Side-chain replacements in a nanobody designed against the toxin RelG

The target is the bacterial toxin RelG, or possibly one domain of it. Its site combines a strand near the N-terminus with neighbouring helices, and the nanobody approaches mainly through its CDR3 loop.

Target sequence: MAWRAELSPRALKQLSKLDKPTARRIIDYLRETASGEDPRSRGKGLTGNLAGLWRYRVGNYRIIASIEDDELLILAINIDHRSRIYR

Starting nanobody: EVQLVESGGGLVQPGGSLTLSCAASGSTGSTYTMAWYRQAPGKKRELVAGIDDVGNTKYMDSVKGRFTISRDNAKNSVYLQMNSLRAEDTAVYYCTAKGSVGGILIGPRYWGQGTLVTVSS

Structure prediction before any mutation:
Amino acid sequence: MAWRAELSPRALKQLSKLDKPTARRIIDYLRETASGEDPRSRGKGLTGNLAGLWRYRVGNYRIIASIEDDELLILAINIDHRSRIYR
Amino acid sequence: EVQLVESGGGLVQPGGSLTLSCAASGSTGSTYTMAWYRQAPGKKRELVAGIDDVGNTKYMDSVKGRFTISRDNAKNSVYLQMNSLRAEDTAVYYCTAKGSVGGILIGPRYWGQGTLVTVSS
């Protein structure tokens, strides 16, 4: 079973502001996560205002994603530098 | 923007073969994941086969071994070879393109107008 990964327009814009090695690391992480059978085997489910969303970490960055089981899709919606607002 | 034109649909008997073609035009400087979707009467649109910007392919289970997706980057074209056709393959087939970087999807999905494939005994 093959998952797909996608970047929202916001996440793509955020990624474009990062240096190329960091952006590549994040892209590689998402591709690797999508190549597995369970996108929730990494990261952590979010609660509160972000309930239903998932969080991954790559270095000093956090990726907020919507995991869409019906579409087998990992949709990255936010990529941001280490911040306590995602707790 | 990307424009997509499908061809090759038609009426075929069960067990027959068809080749669908899709020519892409417009912003050719970008890399794209190309895919075929289909929609049968009364059913939701479903992904049939895809080929990403680095050449990896994906197929729905019911068409594996019967359908082959390929691309010709020089012509900005994608093809779907359909063999051993069955009545349940009857549908409108849509060519699609979606930007991709290293296999990760970005931006909008562009759709062709569709080409009808009818498999009838």

Residues are numbered sequentially along each chain, not by an antibody scheme. All structures and binding effects are computational predictions, with no experimental measurement behind them. Each step makes one replacement in the parent, the best nanobody so far.

1. Leu105→Val alters a CDR3 residue that rests against target Arg4 and Glu6 and forms backbone hydrogen bonds with Ala5 and Leu7. Put simply, the binder is predicted to stick less tightly. No reliable pose emerges; valine may be too short to cover the strand.

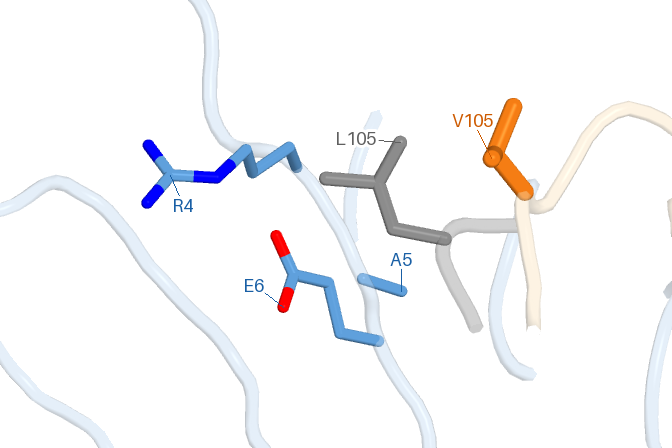
Binder Leu105→Val, with the old side chain gray, the new one orange, and target Arg4, Ala5 and Glu6 blue. Here and below, any dashes link polar atoms that lie close in one sampled model; the description keeps to bonds found in a majority of the models.

2. Leu105→Arg places a positive charge at the same strand contact. Against the target, this makes for a worse predicted binder. Its placement is uncertain, but repulsion from target Arg4 could outweigh attraction to Glu6.

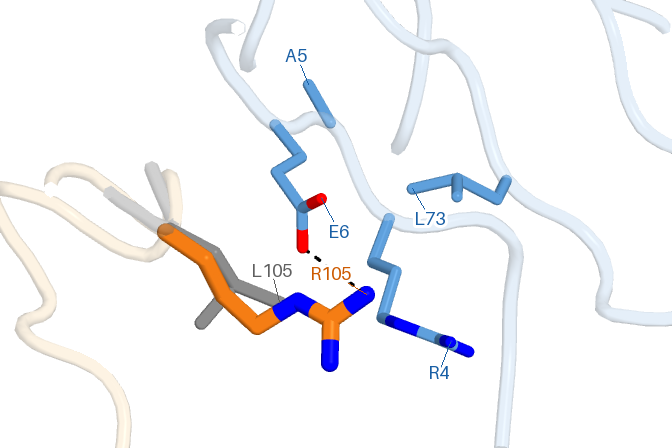
Leu105→Arg with target Arg4, Ala5, Glu6 and Leu73.

3. Ile106→Trp enlarges a CDR3 side chain that touches target Leu7 and Leu12. The replacement appears to impair modelled binding. The complex is poorly defined, perhaps because the indole ring cannot fit against these leucines.

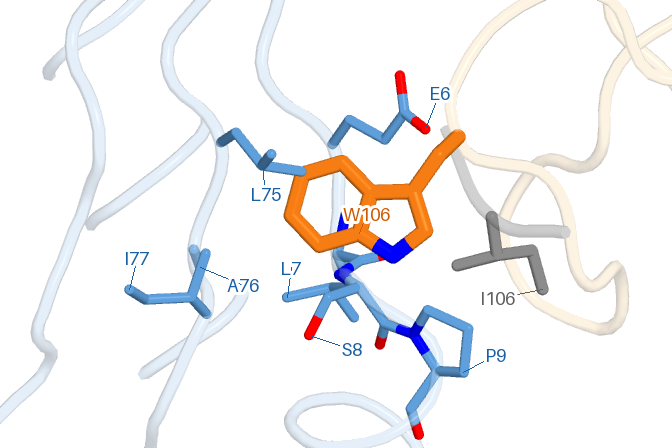
Ile106→Trp laid onto the parent's pose, near target Leu7, Pro9, Leu75 and Ile77.

4. Ile104→Trp adds bulk where CDR3 meets target Ala5, Glu6, Leu7, Leu30 and Arg31. The nanobody is expected to hold less tightly. New contacts cannot be assigned, though crowding between strand and helix is a plausible cause.

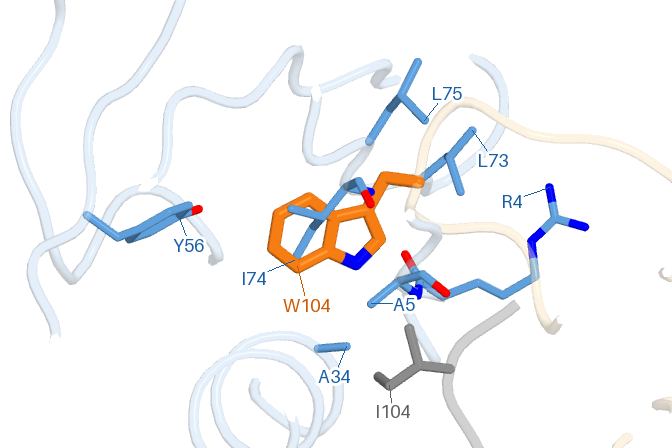
Ile104→Trp laid onto the parent's pose, near target Arg4, Ala5, Tyr56 and Leu73.

5. Val101→Ile lengthens a CDR3 residue that only grazes target Ile27 on a helix. This makes for a better predicted binder, which becomes the parent. Isoleucine also just brushes Ile27, so the contacts do not explain the gain.

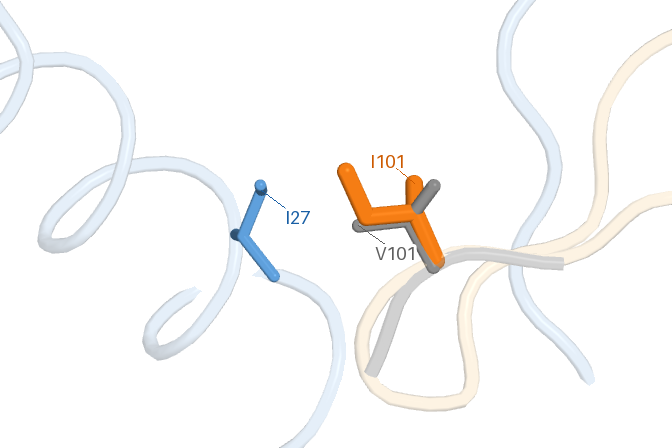
Val101→Ile beside target Ile27.

6. Leu105→Thr puts a small polar residue where leucine lies across target Arg4 and Glu6. It appears to impair computed binding severely. No dependable arrangement results, possibly because threonine offers the strand too little nonpolar surface.

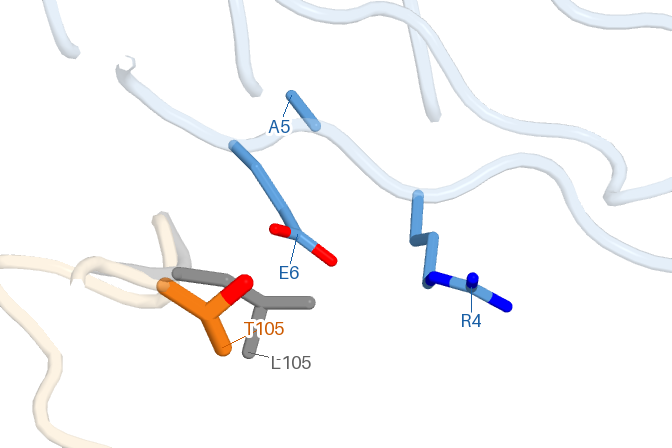
Leu105→Thr with target Arg4, Ala5 and Glu6.

7. Lys58→Val shortens a CDR2 residue that, in this parent, touches target Ala2 and hydrogen-bonds to the backbone of Trp3. Put simply, the predicted hold is far looser. The pose is unresolved, but valine probably cannot reach the target's N-terminal segment.

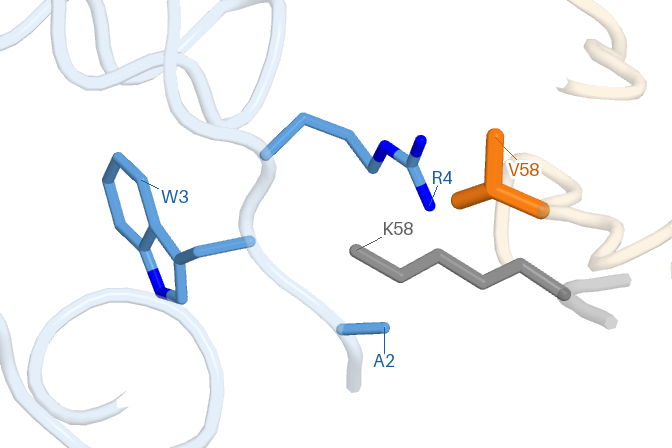
Lys58→Val with target Ala2, Trp3 and Arg4.

8. Ile106→Leu shifts a branch in the side chain contacting target Leu7 and Leu12. The result is a much worse binder in the model, with no settled pose. Since size and hydrophobicity hardly change, shape seems to matter here.

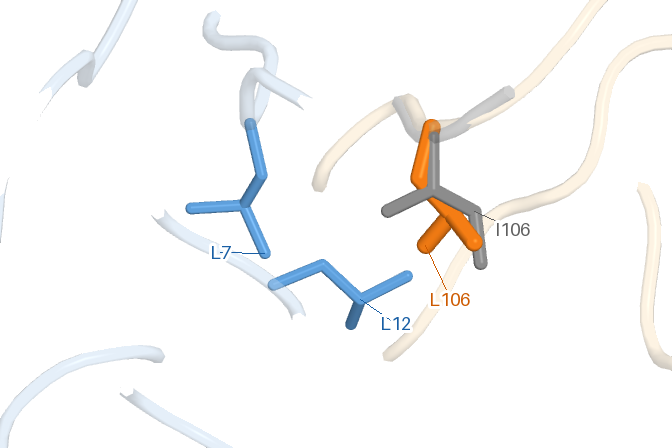
Ile106→Leu beside target Leu7 and Leu12.

9. Ile104→Arg brings charge to the position lying between the target's strand and its helical Leu30 and Arg31. This appears to weaken predicted binding greatly. The geometry is uncertain, but a long, charged side chain probably suits this confined, partly nonpolar space poorly.

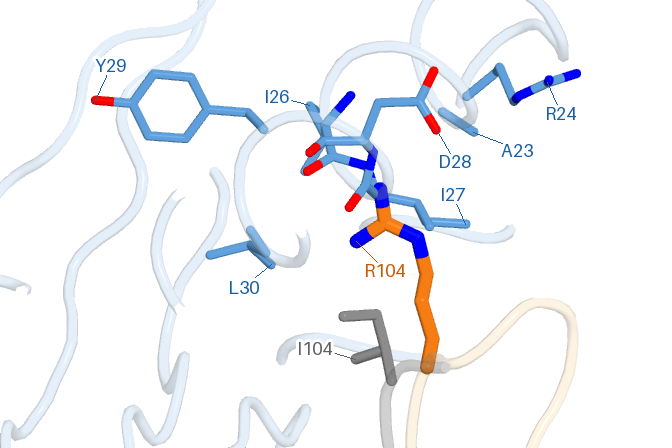
Ile104→Arg laid onto the parent's pose, near target Arg24, Ile27, Asp28 and Leu30.

10. Leu105→Asn exchanges the leucine on target Arg4 and Glu6 for an amide of similar size. The binder is predicted to stick far less tightly. It cannot be placed reliably, which suggests that size without hydrophobicity is insufficient.

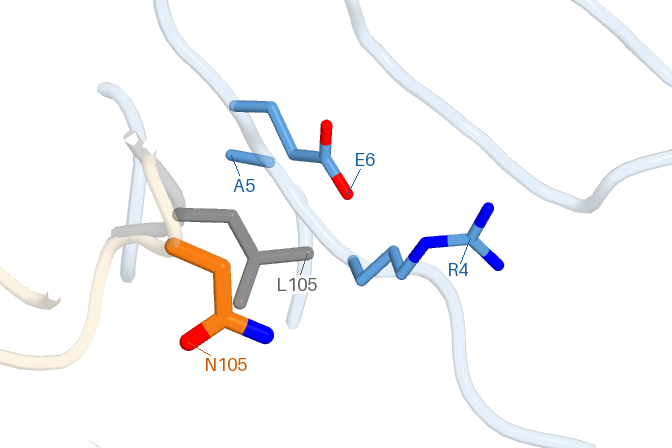
Leu105→Asn with target Arg4, Ala5 and Glu6.

11. Lys98→Tyr replaces the CDR3 lysine that lies against target Glu6 and forms a salt bridge with it. This makes for a far worse predicted binder. Tyrosine's contacts are undetermined, but loss of the charge pair is the likely cost.

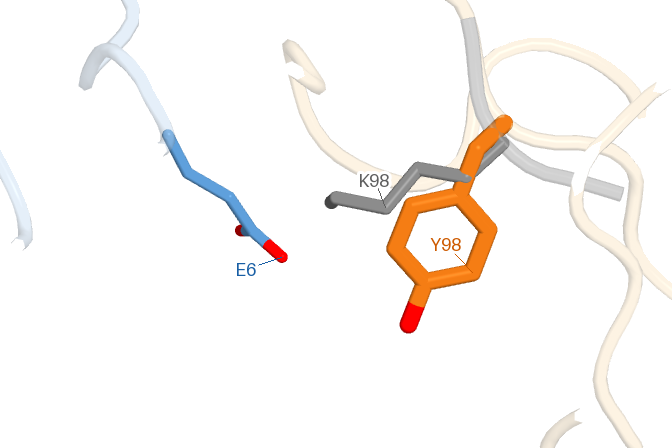
Lys98→Tyr beside target Glu6.

12. Lys58→Tyr substitutes an aromatic ring for the lysine contacting target Ala2 and the Trp3 backbone. It appears to improve modelled binding and is carried forward. Tyrosine lies against target Arg4, and may supply both the reach that valine lacks and a flat face suited to arginine.

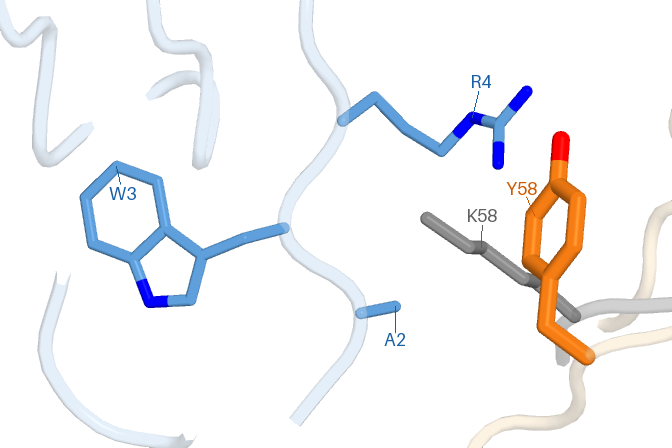
Lys58→Tyr with target Ala2, Trp3 and Arg4.

13. Ile104→Val removes one carbon from the residue touching target Ala5, Glu6, Leu7, Leu30 and Arg31. Put simply, the nanobody is predicted to stick more tightly, and it becomes the parent. Valine trades Leu30 for Ile27 and keeps the other contacts, while binder Ile101 now also rests on Ile27. The smaller residue may let the loop settle closer.

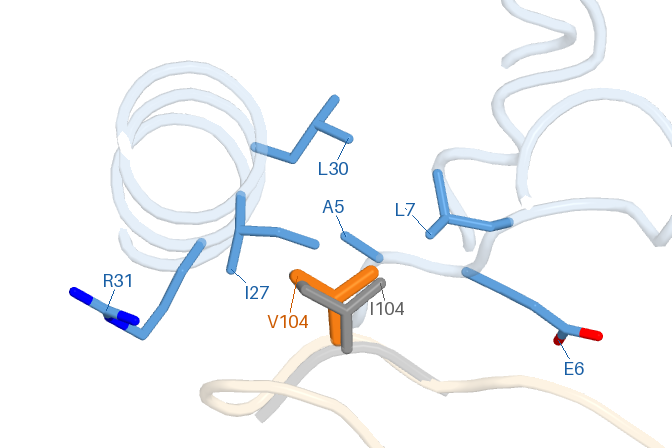
Ile104→Val among target Ala5, Glu6, Leu7, Ile27, Leu30 and Arg31.

14. Leu105→Lys sets a flexible, charged side chain where leucine meets target Arg4 and Glu6. Against the target, this gives a much poorer computed binder. No trustworthy pose is found; as with arginine, positive charge near Arg4 may be unfavorable.

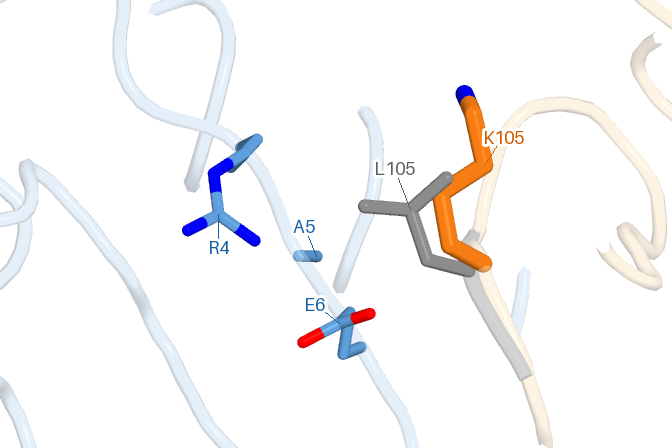
Leu105→Lys with target Arg4, Ala5 and Glu6.

15. Leu105→Trp offers those same two target residues a larger nonpolar surface. It appears to reduce predicted binding sharply. Its contacts remain unclear, but the ring might obstruct backbone pairing with the strand.

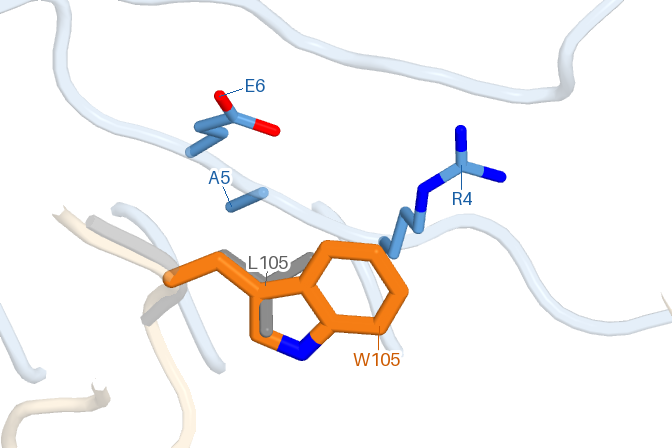
Leu105→Trp with target Arg4, Ala5 and Glu6.

16. Ile101→Phe introduces a ring at the contact with target Ile27. The binder is expected to hold far less tightly. The model gives no firm placement, and phenylalanine may be too broad for a space that accepts valine and isoleucine.

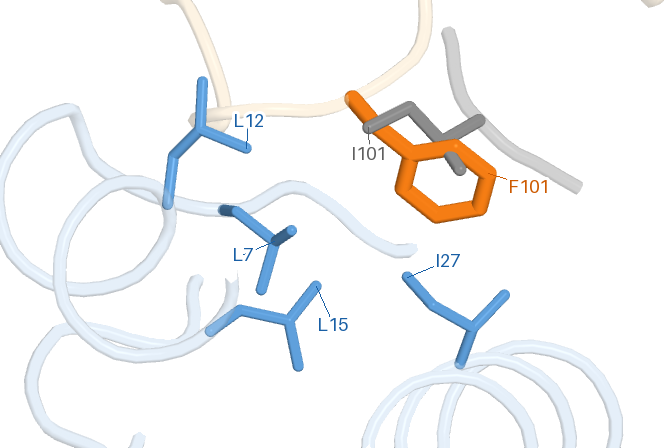
Ile101→Phe laid onto the parent's pose, near target Leu7, Leu12, Leu15 and Ile27.

17. Leu105→Asn recurs, now in the parent carrying Tyr58 and Val104, where leucine still touches target Arg4 and Glu6. It makes for a far worse predicted binder. Asparagine retains the backbone bonds to target Ala5 and Leu7 and the Glu6 contact but loses Arg4, suggesting that backbone pairing needs support from a nonpolar side chain.

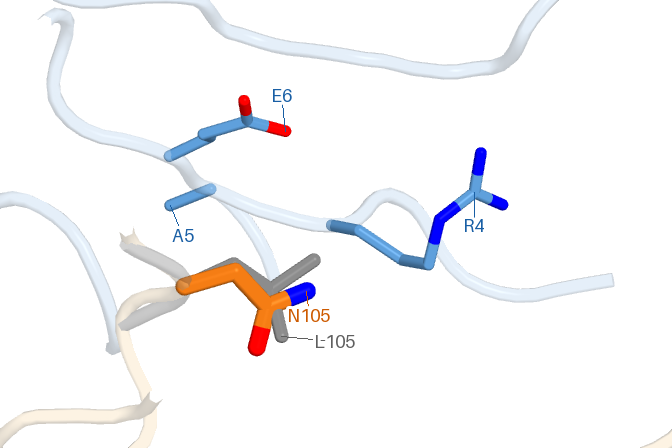
Leu105→Asn beside target Arg4, Ala5 and Glu6.

18. Val54→Leu extends a CDR2 residue that has no consistent contact with the target. It appears to improve computed binding and is kept. Leucine reaches target Arg31, probably adding nonpolar contact along that side chain's aliphatic stem.

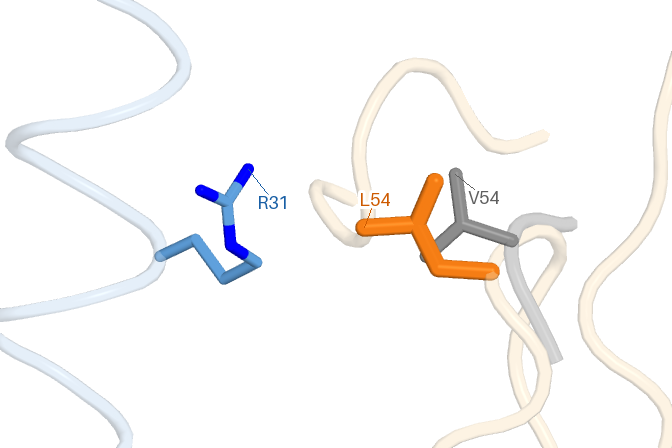
Val54→Leu beside target Arg31.

The best design overall carries Val54→Leu, Lys58→Tyr, Val101→Ile and Ile104→Val. It is predicted to bind far better than the start, and its interface is modelled with confidence.

Final nanobody: EVQLVESGGGLVQPGGSLTLSCAASGSTGSTYTMAWYRQAPGKKRELVAGIDDLGNTYYMDSVKGRFTISRDNAKNSVYLQMNSLRAEDTAVYYCTAKGSIGGVLIGPRYWGQGTLVTVSS

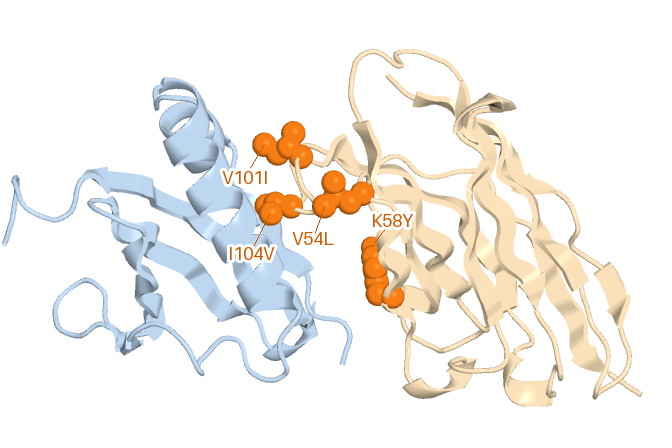
The final complex, with the target pale blue, the binder pale orange, and side chains that differ from the start as orange spheres.

The predictions favor a binder whose CDR3 pairs with the target's strand through the backbone and presents closely fitted aliphatic side chains. Binder Val104 spans strand and helix, Leu105 hydrogen-bonds to target Ala5 and Leu7, Ile106 meets target Leu7 and Leu12, and Ile101 covers target Ile27. Binder Gly102 and Gly103 add backbone hydrogen bonds to target Arg31 and Arg4, respectively.

Around this core, the favored design pairs opposite charges: binder Lys98 with target Glu6, and binder Asp52, which is never varied, with target Arg4. CDR2 does best with side chains that reach the target's arginines, an aromatic Tyr58 for Arg4 and an aliphatic Leu54 for Arg31. The predictions argue against large rings at binder positions 101 and 104 to 106, positive charge at 104 or 105, shorter or polar substitutes for Leu105, a short side chain at 58, and loss of the charge at 98. At 106, even the change from isoleucine to its isomer leucine is strongly disfavored.